# A nanobody against a DUF3343 domain-containing protein

The nanobody covers a patch of a bacterial DUF3343 domain-containing protein where two helices flank a loop and the neighboring strands, with the N-terminal tail lying alongside. The surface mixes aromatic side chains with acidic ones. All structures and outcomes here come from computation, and none has been measured.

Target sequence: MPAATDRPAPTGSLLLLFETTHAAMEAEEQIINSGFWCDVVPRPPEVAAALCGLAIEINTADREDVSGILAKAGIEFEPYPRKGEGDA

Starting nanobody: DVQLVESGGGVVQPGGSLRLSCVASGYTSGITSIGWYRQAPGKEREKVAHIFIDGTITYADSAKGRFTISRDESKNTVYLQMNSLRPEDTAAYYCRAFIPYERVEYWGQGTLVTVSS

Residues are numbered sequentially along each chain, without an antibody numbering scheme. Every change is made in the binder and compared with the working design, the best one up to that point.

## CDR3 and CDR2 around the target's F36 and W37

Predicted binding after E105Y, in CDR3, is better than that of the starting nanobody. The glutamate lies against the target's W37 and hydrogen-bonds to N59. The tyrosine packs against target F36, W37 and N59 and hydrogen-bonds to D62 and the W37 backbone. In the framework, binder W107 gains contact with target P10, while binder Y37 loses its bond to D62. Wider packing and one less negative charge near an acidic surface may both help. This becomes the working design.

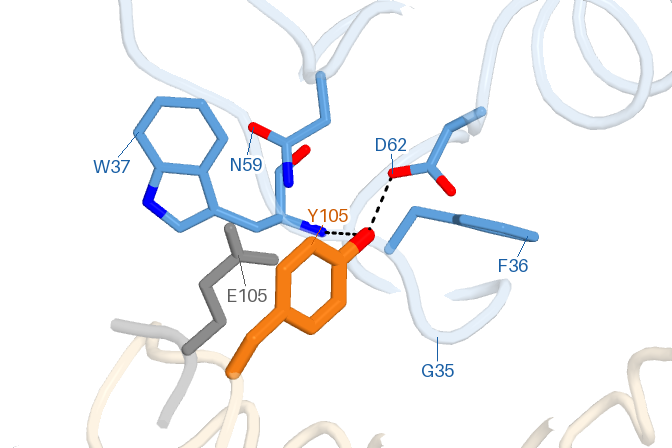
E105Y with target G35, F36, W37, N59 and D62, showing the old side chain in gray, the new one in orange and the target in blue. In every panel, a dashed line is a polar contact in that particular model; the text counts only contacts that most of the models share.

R103K, also in CDR3, lowers predicted affinity. Lysine keeps the salt bridge to target E28 and the packing on I32, but loses a backbone hydrogen bond with W37 and a bond to the C38 backbone. Binder W107 also leaves target P10. Charge alone seems insufficient, perhaps because arginine's branched tip can serve more partners. R103 stays.

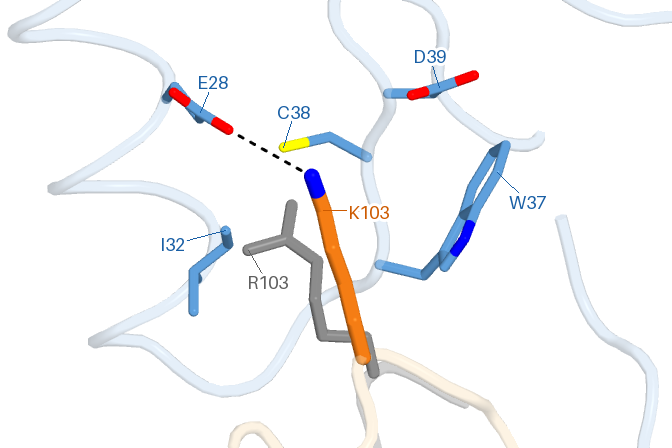
R103K with target E28, I32, W37, C38 and D39.

Variant F52Y, in CDR2, is modelled as a severely compromised binder. The phenylalanine rests against target F36, D65 and I69, whereas the tyrosine variant cannot be placed reliably. The added hydroxyl may be hard to accommodate, and the change is dropped.

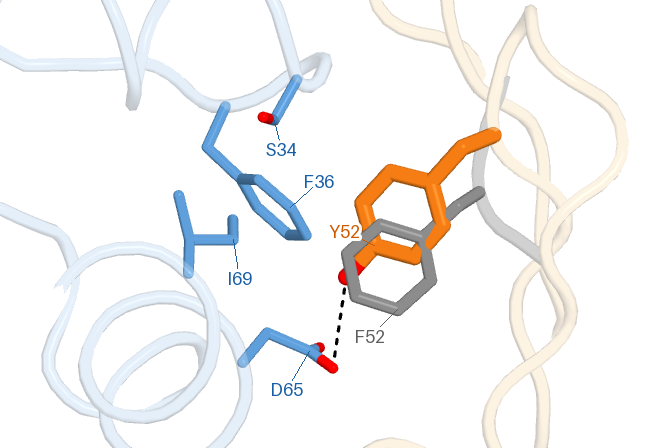
F52Y with target S34, F36, D65 and I69.

P100A, in CDR3, is a predicted setback for binding. Proline only grazes target I32, and alanine has no lasting contact. Binder R103 loses its backbone bond with target W37, binder W107 leaves target P10, and binder D61 comes near the like-charged target E64. Proline may help shape the loop in this design, and it is retained.

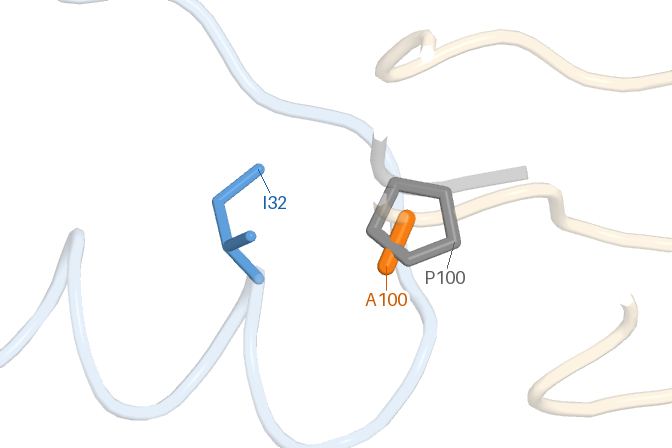
P100A with target I32.

The F98L variant shows greatly reduced binding in the model. This CDR3 phenylalanine lies across target G35, F36 and W37, and with leucine no dependable complex emerges. Leucine is hydrophobic too, but probably cannot replace a broad, flat ring. F98 stays.

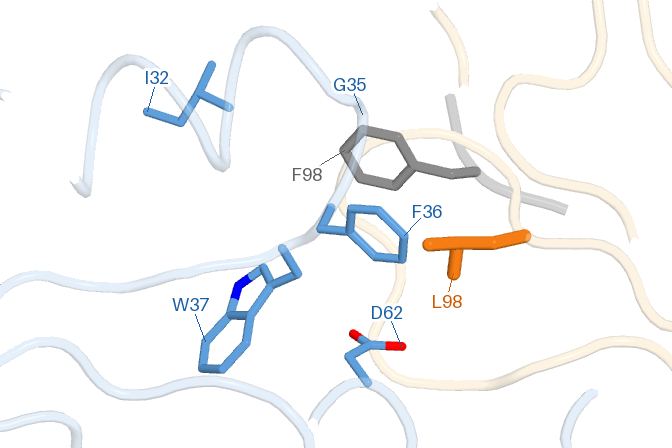
F98L with target I32, G35, F36, W37 and D62.

Predicted binding after R96H, at the base of CDR3, is far worse than that of the working design. Arginine forms a salt bridge with target D62, and the histidine variant finds no convincing position. A shorter, mostly neutral side chain is unlikely to reproduce that bridge, which may matter in this setting. The change is set aside.

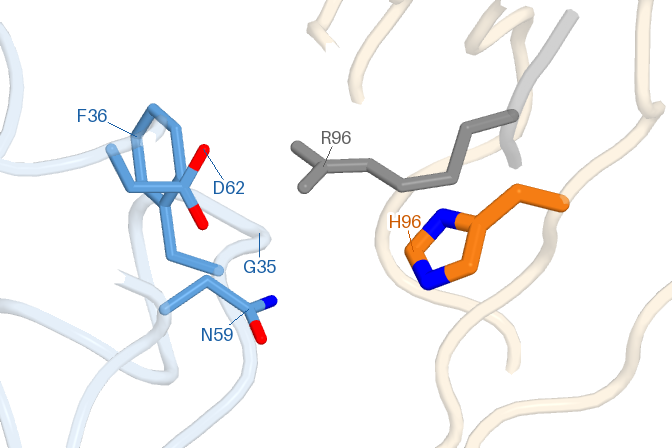
R96H with target G35, F36, N59 and D62.

Y105M sharply lowers predicted affinity. The tyrosine packs against target F36, W37 and N59 and bonds to D62 and the W37 backbone, while methionine leaves the binding arrangement uncertain. It plausibly lacks the hydrogen-bonding tip this site favors. Y105 remains.

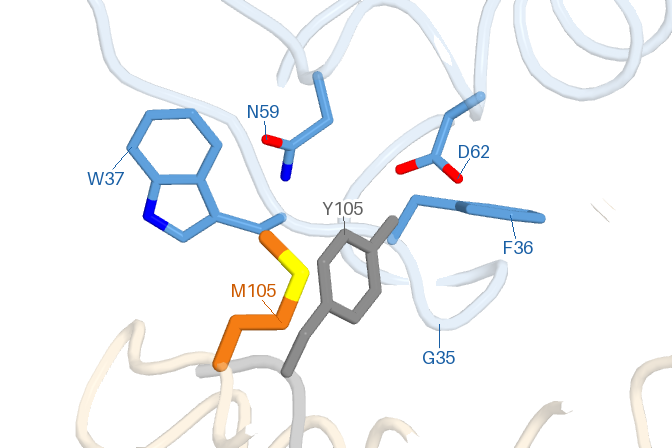
Y105M with target G35, F36, W37, N59 and D62.

The variant combining S33Y in CDR1, F52H and P100E is modelled as a badly compromised binder. Beforehand, S33 touches target G35 and bonds to its backbone, F52 meets target F36, D65 and I69, and P100 brushes target I32. Afterward there is no trustworthy placement. Crowding near G35 or the added negative charge could contribute, but no single change can be blamed, and none is kept.

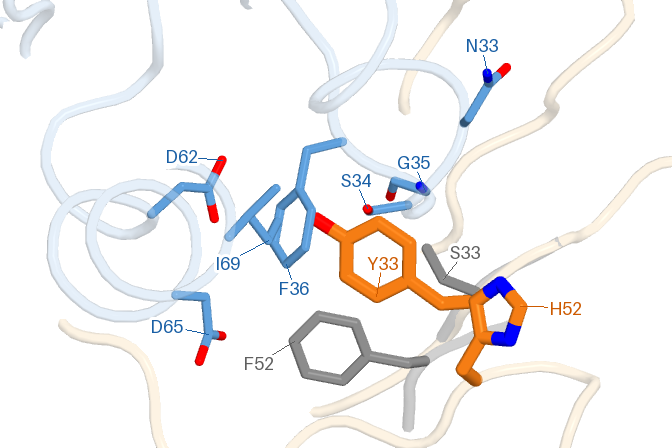
S33Y and F52H overlaid on the earlier pose, with target N33, S34, G35, F36, D62, D65 and I69.

F98R is a large predicted setback. The ring's packing on target G35, F36 and W37 gives way to a complex that cannot be modelled reliably. As with leucine, the likely problem is the missing aromatic face, here with a charge added. F98 is retained.

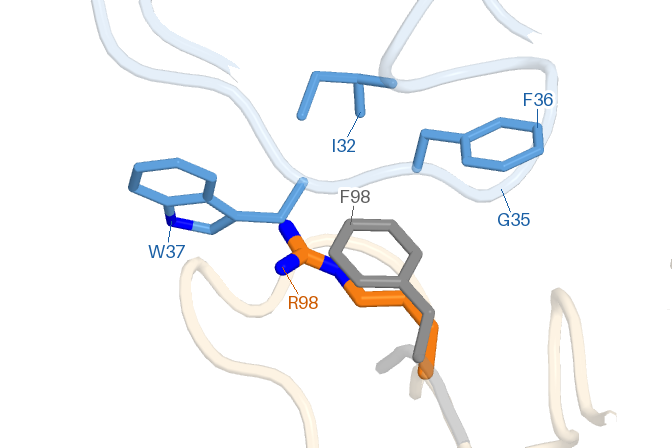
F98R overlaid on the earlier pose, with target I32, G35, F36 and W37.

The F52V variant shows improved binding in the model. Valine gives up the ring's contacts with target F36, D65 and I69 and rests on S34 as the nanobody shifts position. Given the tyrosine result, a smaller side chain may let the binder settle more comfortably. This becomes the working design.

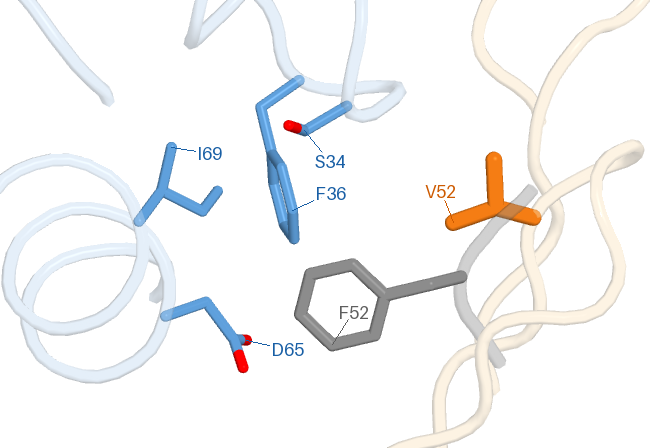
F52V with target S34, F36, D65 and I69.

## The ends of CDR3, from the target's D62 to its N-terminal tail

Predicted binding after R96T is worse than that of the working design. The salt bridge to target D62 disappears, threonine makes no stable contact, and binder R103 leaves target I32. Binder Y37 and R45 gain packing on target A61 and T11 respectively, and binder H50 bonds to the target's G35 backbone. These gains apparently fall short of the losses, so R96 stays.

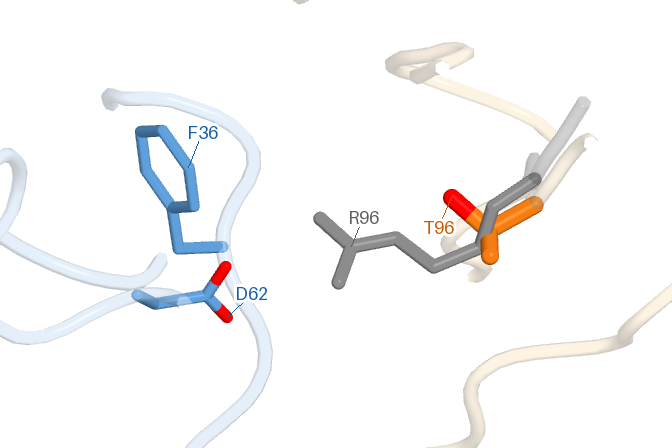
R96T with target F36 and D62.

R96Y lowers predicted affinity greatly. Tyrosine cannot form arginine's salt bridge with target D62, and the variant has no reliable placement. Because threonine also loses the bridge at less cost, the large ring may be an additional burden. It is dropped.

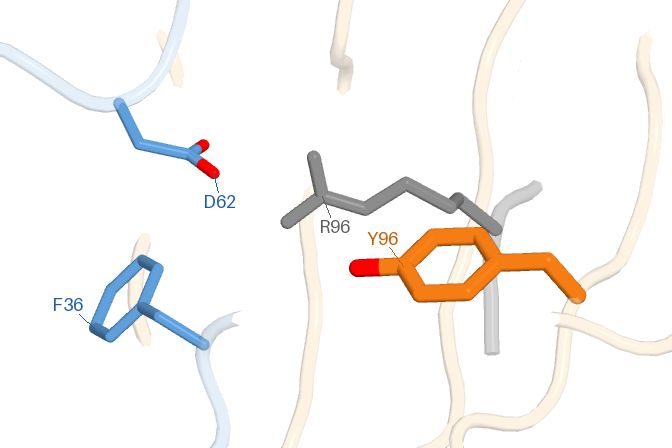
R96Y with target F36 and D62.

The variant combining R103W, Y105R and Y106H, all in CDR3, is modelled as a much weaker binder. Beforehand, R103 engages target E28, I32, W37 and C38, Y105 engages target F36, W37 and D62, and Y106 has no regular partner. The variant yields no credible complex. Replacing two well-connected residues is a plausible cause, but the effects cannot be separated, and all three changes are discarded.

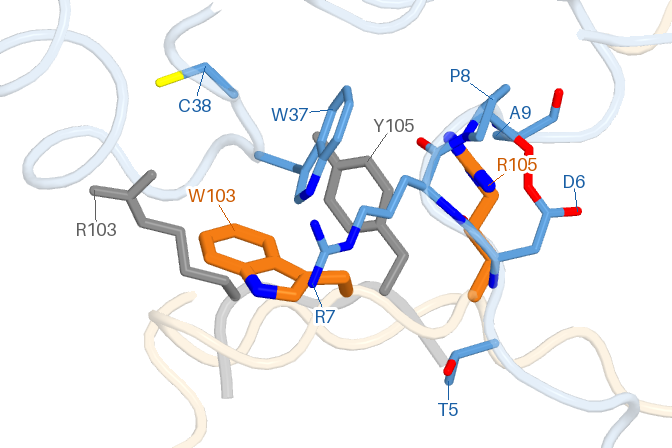
R103W and Y105R overlaid on the earlier pose, with target T5, D6, R7, P8, A9, W37 and C38.

V104R, in CDR3, is a predicted improvement for binding. Valine just brushes target W37, whereas arginine reaches D6 in the target's tail. The contact is packing rather than a salt bridge, although a positive charge may suit this acidic neighborhood. R104 joins the working design.

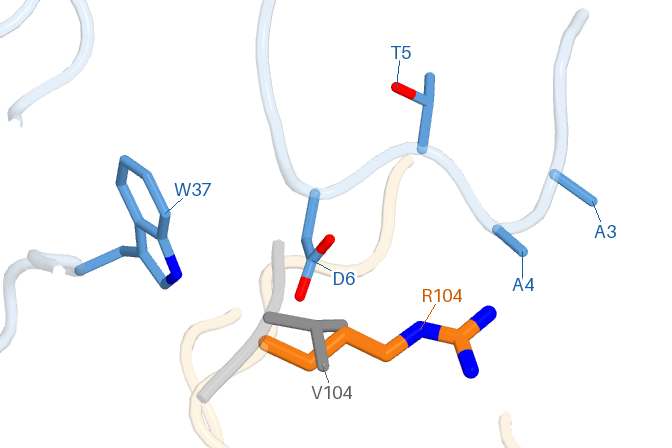
V104R with target A3, A4, T5, D6 and W37.

The Y105Q variant shows essentially unchanged binding in the model. Glutamine keeps the packing on target W37 and hydrogen-bonds to N59, but loses tyrosine's F36 contact and its bonds to D62 and the W37 backbone. The nanobody shifts, bringing binder Y37 against target A61 and D62 and letting binder H50 bond to the target's G35 backbone. These gains may balance the losses. The working design keeps Y105.

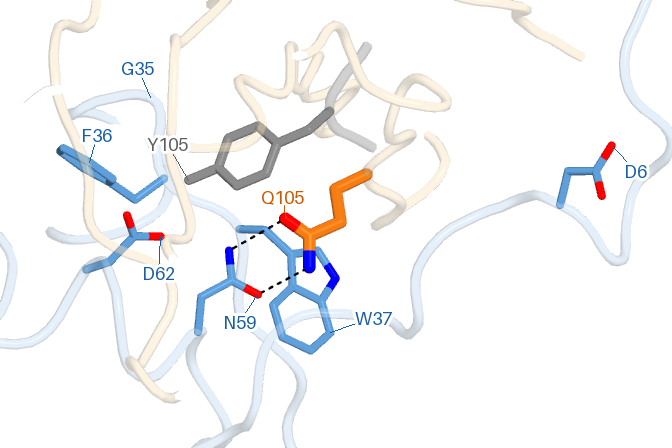
Y105Q with target D6, G35, F36, W37, N59 and D62.

## The CDRs along the target's D65 helix and G35 loop

Predicted binding after T58E, in CDR2, is far worse than that of the working design. Both side chains make only marginal contact with target D65, so the contacts do not explain the drop. Repulsion between the two acids is one possibility. T58 stays.

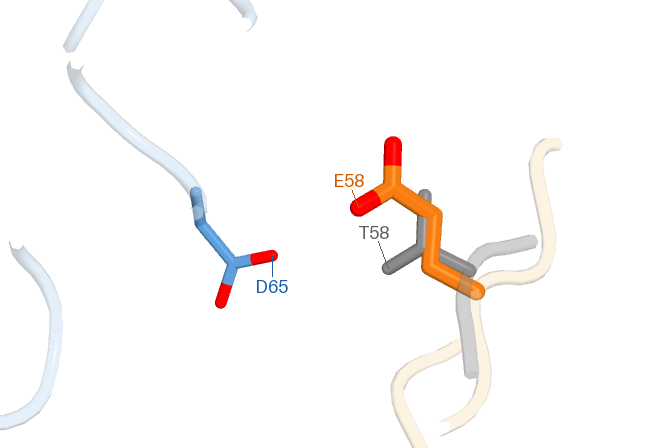
T58E with target D65.

Together, R96H, P100A and Y105Q raise predicted affinity. H96 gives up the salt bridge to target D62 and only grazes N59, while A100, like proline, brushes target I32. Q105 trades tyrosine's wider contacts for packing on target W37 and a bond to N59. The nanobody shifts, so that binder Y37 packs on target A61 and D62 and binder H50 on target G35.

Singly, these changes were respectively far worse, worse and neutral, though the first two were tried before V52 and R104 were present. The shifted arrangement may depend less on the salt bridge, but no one change can take the credit. All three enter the working design.

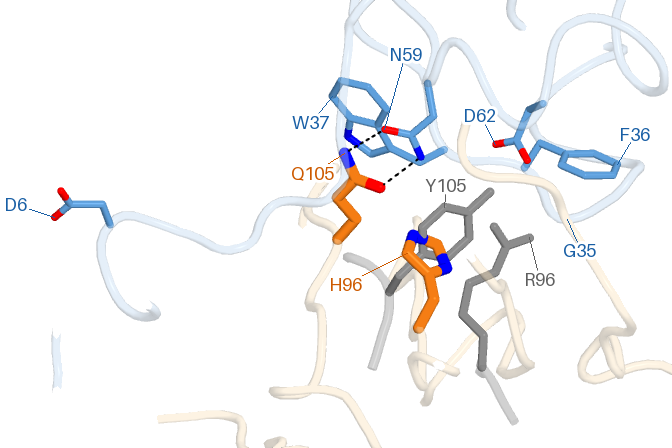
R96H and Y105Q with target D6, G35, F36, W37, N59 and D62.

Variant T32P, in CDR1, is modelled as a compromised binder. Threonine lightly touches target G35, proline has no steady contact, and the neighboring binder S33 loses its bond to the G35 backbone. Proline's rigid backbone may pull the serine out of position. T32 stays.

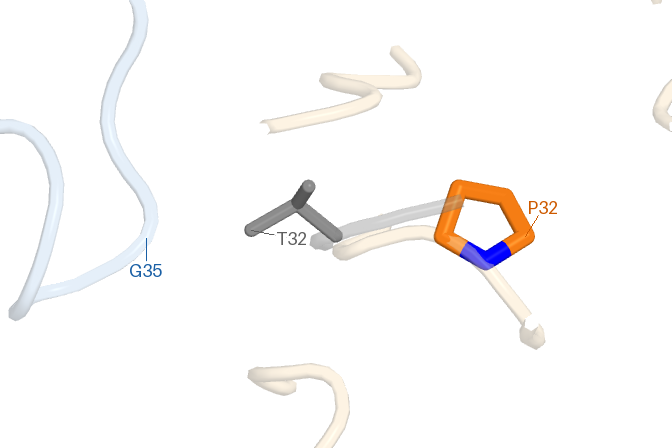
T32P with target G35.

## The interface as a whole

The best design carries F52V, R96H, P100A, V104R and E105Q relative to the start. Its interface is modelled with confidence, and its predicted binding is far better than the starting nanobody's.

Best design: DVQLVESGGGVVQPGGSLRLSCVASGYTSGITSIGWYRQAPGKEREKVAHIVIDGTITYADSAKGRFTISRDESKNTVYLQMNSLRPEDTAAYYCHAFIAYERRQYWGQGTLVTVSS

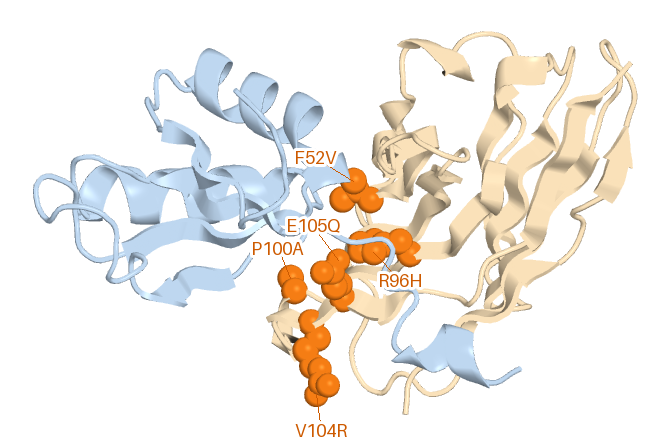
The whole final complex, with the target in pale blue, the binder in pale orange and side chains that differ from the start as orange spheres.

The predictions favor a binder centered on the target's G35, F36 and W37. Binder F98 lays an aromatic ring across them and I32, with S33 bonding to the G35 backbone and H50 packing alongside. Arginine is preferred at binder 103, where it pairs with target E28 and bonds with W37. Binder 105 suits an uncharged hydrogen-bonding side chain, tyrosine or glutamine, and 52 suits a compact valine. Arginine is favored at 104, although its D6 contact is not a firm feature of the final interface. In the framework, Y37 meets target A61 and D62, K47 pairs with target D65, and R45 and W107 rest on target P10.

The predictions argue against leucine or arginine at binder 98, lysine at 103, methionine at 105, tyrosine at 52, threonine or tyrosine at 96, glutamate at 58 and proline at 32. Positions 96 and 100 depend on context: histidine and alanine each lower predicted binding when introduced alone, and are favored only in the combination that includes V52, R104 and Q105.